Editing a nanobody against the UPF0235 protein GKC10_00965

The target, UPF0235 protein GKC10_00965 from Methanomicrobia: MKQDIRDAVEDHPDGVTIRFEVVPGSARLLLPSGFNPWRRSMEAKLTERAEHGRANRQLVEETARVLGISASQVEVMSGHKSSRKVLLARGLDVDRAVRMLYAGQGP

The starting binder, a 117-residue nanobody: EVQLVESGGGLVQPGGSLRLSCVGSGRTLSTHSLGWYRQAPGQEPEFLARIETDGSTFYADSVKGRFTISRDLAKSTVYLQMDYLKPEDTAVYYCNAIWIRTLENAWGQGTQVTVSS

The site centres on the target's C-terminal helix, which presents Arg96, Val98, Arg99, Met100, Tyr102 and Ala103, and extends to Arg65, Gly68 and the tail residues Gly106 and Pro107. Numbering is sequential along each chain, not an antibody scheme. Every structure and outcome here comes from computation, not from measurement.

At the start, the binder's framework residues Glu44 and Pro45 meet target Arg65, Phe47 lies against target Gly68 and Met100, and Tyr94 and Trp107 cover the target's tail. CDR2 and CDR3 face the helix. Each trial edits the best design so far, the parent sequence.

Trial 1 combines p.Thr53Arg in CDR2 with p.Leu103Pro and p.Asn105Ser in CDR3. Its predicted affinity comes out far behind the parent's. Binder Thr53 has no persistent contact, Leu103 rests on target Tyr102, and Asn105 grazes it. The variant cannot be placed reliably. An added arginine may suit this arginine-rich site poorly, though the contacts cannot establish that.

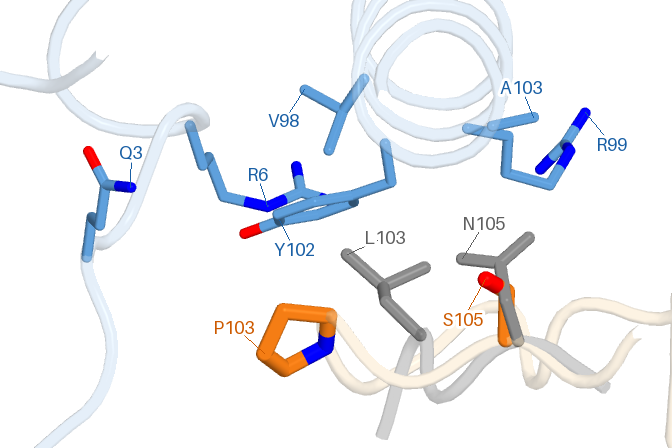
Edits p.Leu103Pro and p.Asn105Ser near target Tyr102 and Ala103, with old side chains gray, new ones orange and target residues blue. Dashes in these pictures mark polar contacts in a single prediction; only those that persist from model to model count as bonds in the text.

Trial 2 pairs the same p.Leu103Pro and p.Asn105Ser with p.Ile98Val in CDR3. The set is predicted to enhance affinity. Binder Ile98 contacts only target Arg99, whereas the shorter valine also meets Tyr102 and Ala103, perhaps because the binder settles into a shifted position. Binder Pro103 keeps target Tyr102 and adds Asp4, while Ser105 remains marginal. The shared edits are evidently tolerable here, casting suspicion on p.Thr53Arg in trial 1. This becomes the parent sequence.

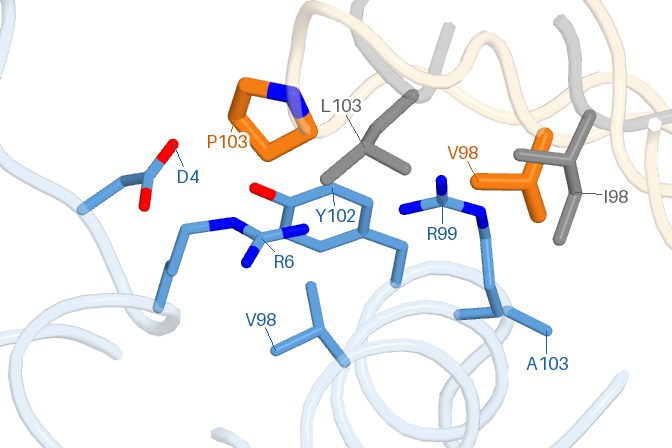
Edits p.Ile98Val and p.Leu103Pro near target Asp4, Arg99, Tyr102 and Ala103.

In trial 3, with p.Thr57Glu and p.Phe58Arg in CDR2 and p.Val98Asn, modelled recognition of the target is much poorer. No dependable complex emerges. Binder Thr57 only brushes target Arg96, but Phe58 packs against it, so arginine at 58 would bring like charges together. Asparagine at 98 also makes a nonpolar contact polar. Either could be costly.

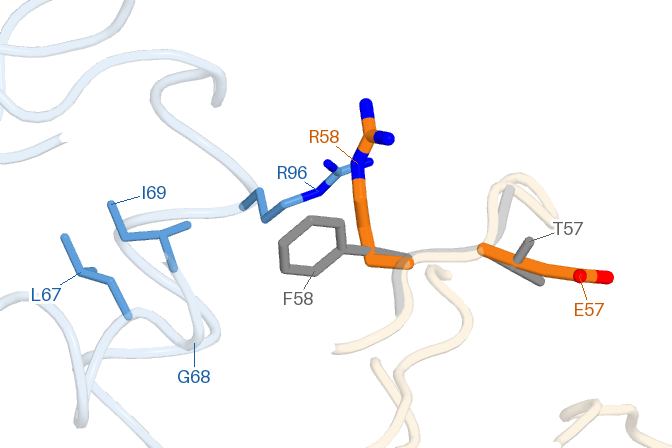
Edits p.Phe58Arg and p.Thr57Glu overlaid on the parent's pose, near target Gly68 and Arg96.

Trial 4 makes p.Glu52Asp in CDR2 with p.Ile100Phe and p.Thr102Arg in CDR3. Computed affinity falls well short of the parent's, and the binding mode is uncertain. Aspartate may be too short for binder Glu52's salt bridge to target Arg99. Phenylalanine adds bulk where binder Ile100 meets that arginine, and a positive charge replaces Thr102, which skims target Tyr102. Their effects cannot be separated.

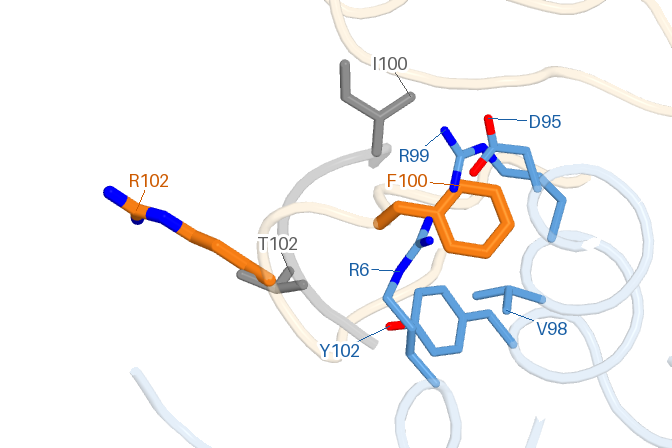
Edits p.Ile100Phe and p.Thr102Arg overlaid on the parent's pose, near target Arg6, Arg99 and Tyr102.

Trial 5, p.Ser33Glu in CDR1 with p.Val98Tyr, is predicted to be strongly affinity-reducing. Both original residues lie against target Arg99, and the variant finds no convincing placement. Glutamate offers a complementary charge, but both replacements are larger, and space around the arginine may be limited.

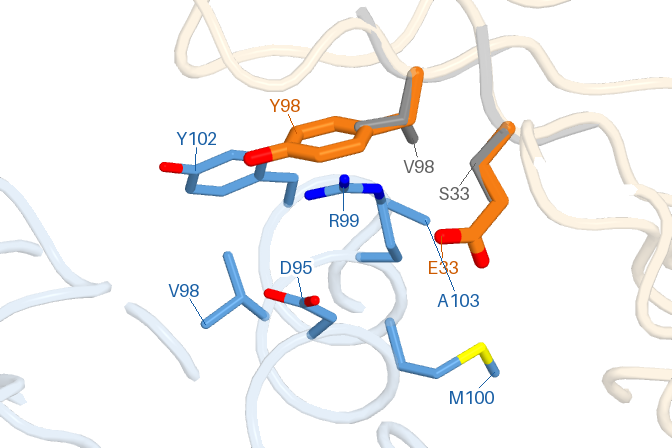
Edits p.Val98Tyr and p.Ser33Glu overlaid on the parent's pose, near target Arg99, Tyr102 and Ala103.

With p.Val98Phe and p.Ser105Thr in trial 6, predicted recognition is far below the parent's. Again the complex is poorly defined. Binder Ser105 hardly reaches the target, so the likelier cause is an aromatic ring in the space valine fills between target Arg99, Tyr102 and Ala103.

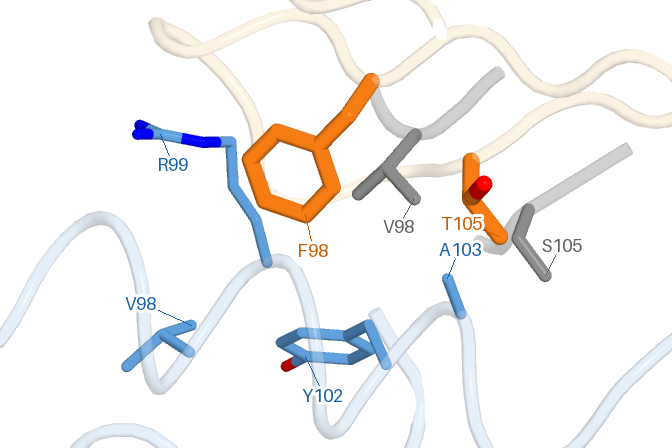
Edits p.Val98Phe and p.Ser105Thr near target Arg99, Tyr102 and Ala103.

Trial 7 brings p.His32Tyr in CDR1, p.Arg50Val in CDR2, and p.Ile100Met and p.Arg101Ser in CDR3. Modelled affinity comes out ahead of the parent's. Binder Arg50 lies on target Met100, whereas valine meets target Arg96 and Arg99. Methionine at binder 100 keeps target Arg99 and adds target Val98. Binder positions 32 and 101 make no lasting contact before or after.

Around these edits the polar contacts rearrange. Binder Glu52 trades its salt bridge with target Arg99 for one with Arg96, and binder Ser33 and Asn96 now hydrogen-bond to Arg99. Removing a nearby positive charge and a long side chain plausibly lets that arginine settle in, although no edit is isolated. All four are carried forward.

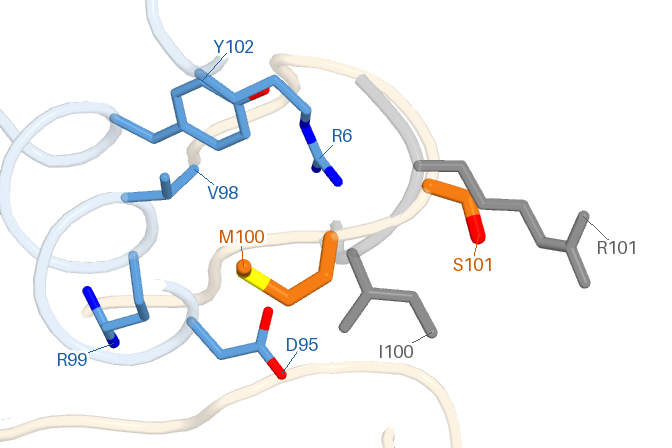
Edits p.Ile100Met and p.Arg101Ser near target Val98, Arg99 and Tyr102.

Trial 8 changes CDR3 with p.Trp99Asn, p.Met100Leu, p.Thr102Val and p.Pro103Leu. The computed effect is a reduction in affinity. Binder Leu100 keeps methionine's contacts and adds target Tyr102, while Leu103 exchanges packing on that tyrosine for a backbone hydrogen bond and a contact with target Gln3. Binder position 99 stays off the interface, and 102 loses its faint touch. Binder Val98 loses target Tyr102 and Val50 loses target Arg96, which may outweigh the gains.

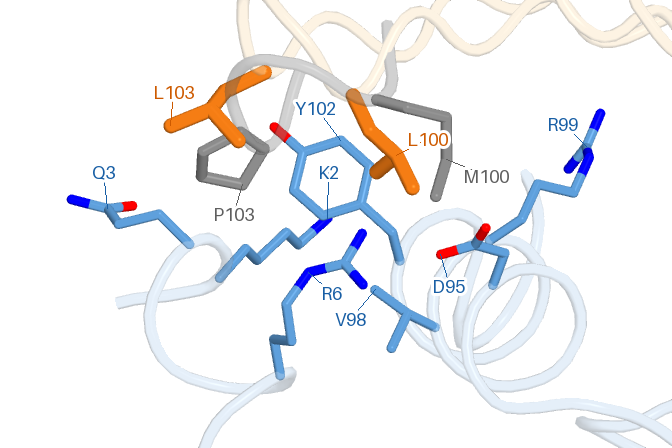
Edits p.Met100Leu and p.Pro103Leu near target Gln3, Val98, Arg99 and Tyr102.

In trial 9, carrying p.Val50Arg, p.Phe58Leu, p.Met100Leu and p.Pro103Leu, recognition is predicted to be much weaker, with no trustworthy docking. Trial 8 keeps a defined complex with the same two CDR3 leucines, which points toward CDR2. There a positive charge returns beside target Arg96 and Arg99, and the ring against Arg96 disappears.

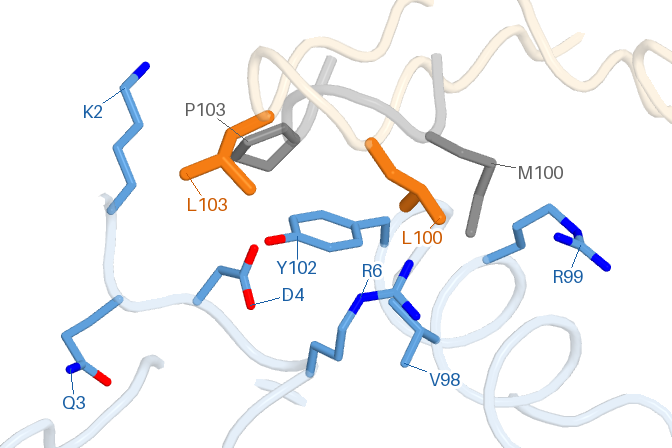
Edits p.Met100Leu and p.Pro103Leu near target Val98, Arg99 and Tyr102.

Trial 10 tries p.Phe58His, p.Asn96Trp, p.Val98Ile and p.Met100Leu. Expected affinity trails the parent's by a wide margin, and the placement is unresolved. Isoleucine at 98 and leucine at 100 have each been accommodated before. Suspicion therefore falls on tryptophan replacing binder Asn96, a hydrogen-bond partner of target Arg99, or on the smaller, more polar ring against target Arg96.

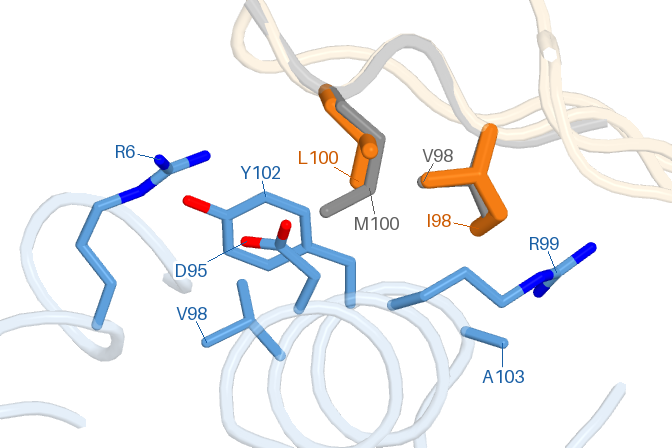
Edits p.Met100Leu and p.Val98Ile overlaid on the parent's pose, near target Val98, Arg99 and Tyr102.

Trial 11, p.Asn96Leu with p.Val98Thr, is computed to reduce affinity sharply, leaving no credible complex. Both edits roughly preserve size but reverse polarity. Leucine cannot supply asparagine's side-chain hydrogen bond to target Arg99, and threonine puts a hydroxyl where valine packs against target Arg99 and Tyr102. Shape alone seems insufficient for this pair.

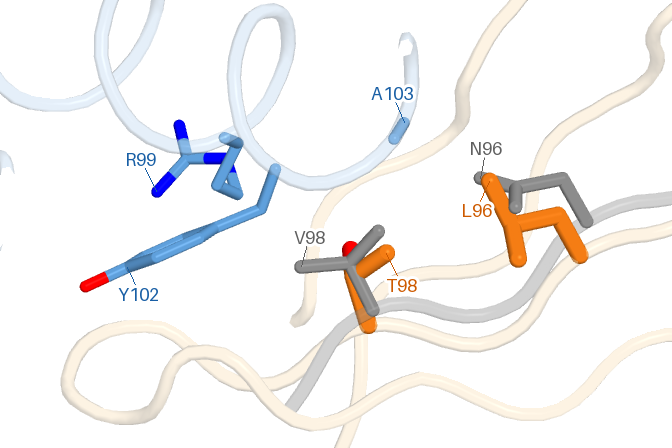
Edits p.Val98Thr and p.Asn96Leu near target Arg99, Tyr102 and Ala103.

In trial 12, with p.Ser33Lys, p.Leu34Phe, p.Glu52Ile and p.Ser105Thr, modelled recognition drops far below the parent's. The binder has no settled position. Lysine puts a positive charge where serine hydrogen-bonds to target Arg99, and isoleucine removes the acid paired with target Arg96. These look more consequential than the changes at binder 34 and 105, which scarcely reach the target.

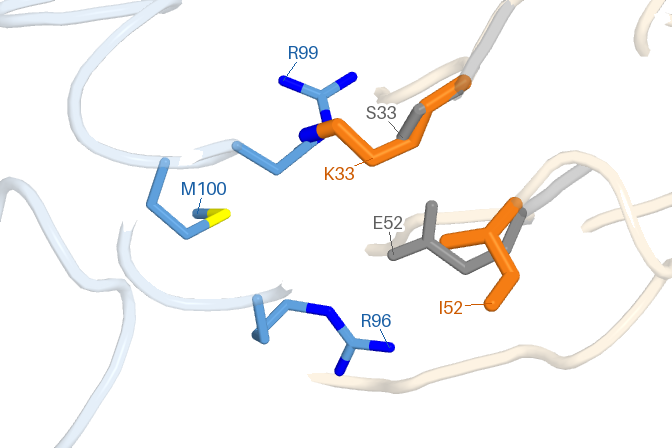
Edits p.Ser33Lys and p.Glu52Ile overlaid on the parent's pose, near target Arg96, Arg99 and Met100.

Trial 13 combines p.Ser33Glu and p.Asn96Gln. Its predicted affinity lags far behind, without a reliable model of the complex. Both replacements could hydrogen-bond to target Arg99, as the originals do, but both are longer. The arginine appears to need polar partners at the proper distance.

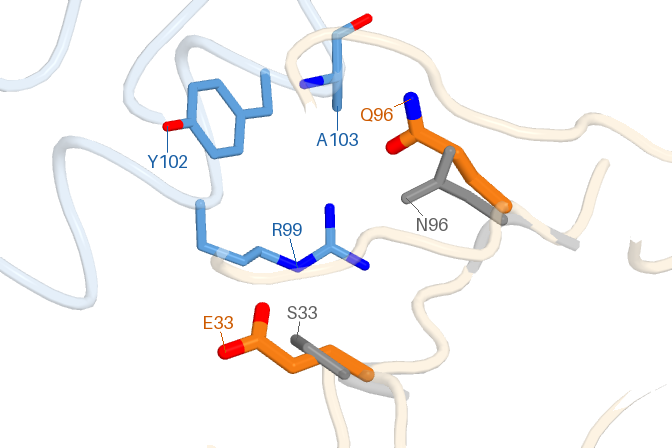
Edits p.Ser33Glu and p.Asn96Gln overlaid on the parent's pose, near target Arg99.

Trial 14 restores starting residues through p.Val50Arg, p.Pro103Leu and p.Ser105Asn. The prediction is a large loss of affinity. Binder Leu103 still rests on target Tyr102, and Asn105 gains a hydrogen bond to its backbone. However, binder Arg50 gives up valine's packing on target Arg96 and Arg99, Ser33 and Asn96 lose their hydrogen bonds to Arg99, and Glu52 pairs with Arg99 again. This reversal of trial 7 suggests that position 50 governs how the arginine is held.

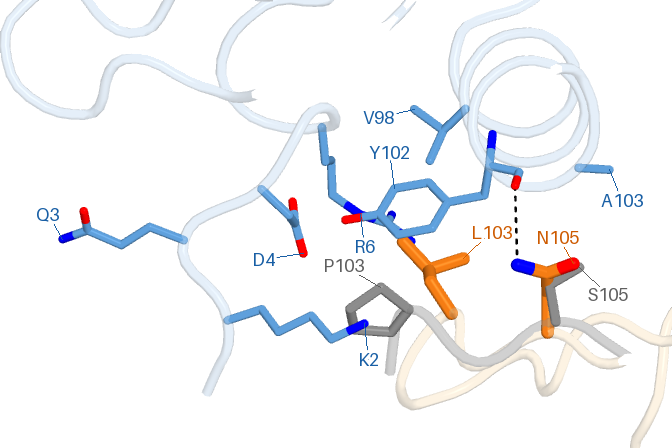
Edits p.Pro103Leu and p.Ser105Asn near target Tyr102 and Ala103.

With p.Gly35Pro, p.Phe58Leu, p.Thr102Ile and p.Ser105Tyr in trial 15, computed recognition is much worse, and no clear binding mode survives. Proline at binder 35, close to target Arg99, could distort the strand, while leucine again removes the ring from target Arg96. Binder 102 and 105 gain bulk at glancing contacts with target Tyr102. No single cause can be assigned.

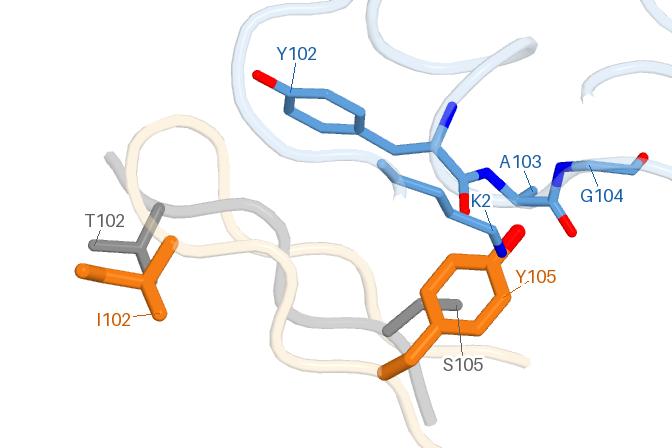
Edits p.Ser105Tyr and p.Thr102Ile overlaid on the parent's pose, near target Tyr102 and Ala103.

Trial 16 makes p.Phe58Tyr and p.Trp99Asn. Predicted affinity comes out ahead of the parent's. Tyrosine preserves the aromatic contact with target Arg96, and binder position 99 stays clear of the target. Binder Met100 now also reaches target Tyr102, and Ser105 hydrogen-bonds to that residue's backbone. CDR3 may sit slightly differently, but the edited residues' own contacts do not explain the gain. This becomes the parent sequence.

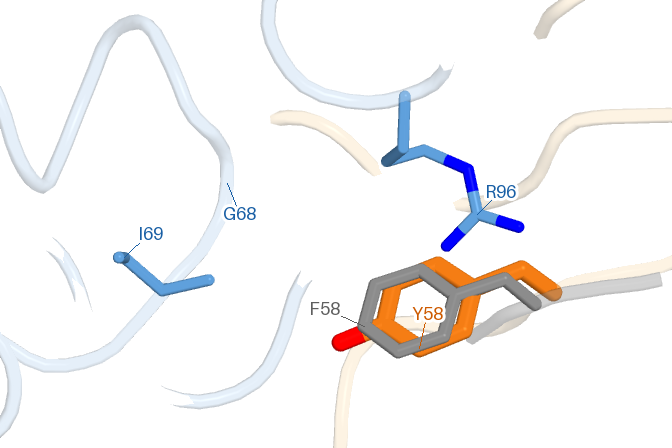
Edit p.Phe58Tyr near target Gly68, Ile69 and Arg96.

Trial 17, comprising p.Leu34Ile, p.Glu52Asp, p.Val98Gly and p.Ser105Asn, is predicted to lower affinity greatly. The variant cannot be positioned with confidence. Glycine removes the side chain against target Arg99, Tyr102 and Ala103, and aspartate shortens the acid reaching target Arg96. Binder 34 is peripheral, and asparagine at 105 can bond to the target backbone as serine does, so those edits seem less suspect.

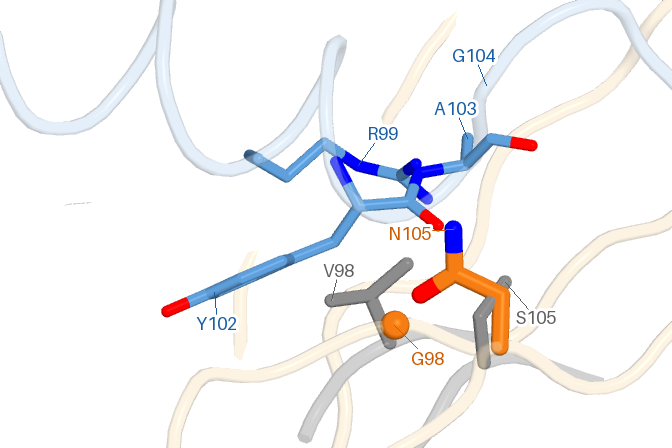
Edits p.Val98Gly and p.Ser105Asn overlaid on the parent's pose, near target Arg99, Tyr102 and Ala103.

The best design is that of trial 16, which retains the edits of trials 2 and 7. Its interface is confidently modelled, and its predicted binding is far better than the start's.

The final sequence: EVQLVESGGGLVQPGGSLRLSCVGSGRTLSTYSLGWYRQAPGQEPEFLAVIETDGSTYYADSVKGRFTISRDLAKSTVYLQMDYLKPEDTAVYYCNAVNMSTPESAWGQGTQVTVSS

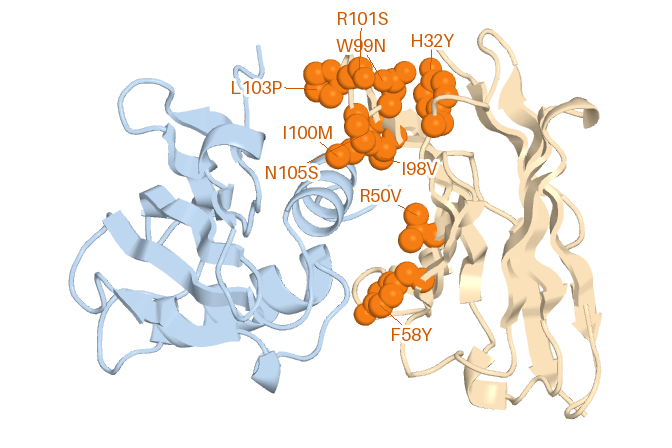
The final complex, with the target pale blue, the binder pale orange and side chains differing from the start as orange spheres.

The predictions favor a binder built around target Arg99, with short polar partners at binder 33 and 96, serine and asparagine, and an uncharged valine at 50. Target Arg96 is best served by glutamate at binder 52 and a six-membered aromatic ring at 58. Binder 98 suits a compact, branched hydrocarbon, preferably valine, while Met100, Pro103 and Ser105 complete the contact around target Tyr102. The unedited framework holds the rest: Glu44 and Pro45 at target Arg65, Phe47 at target Gly68 and Met100, and Tyr94 and Trp107 at the tail.

The predictions disfavor added positive charge near the target's arginines, longer side chains at binder 33 and 96, a shortened or missing acid at 52, and aromatic, polar or absent side chains at 98. Because edits always come in groups, each of these preferences remains an inference.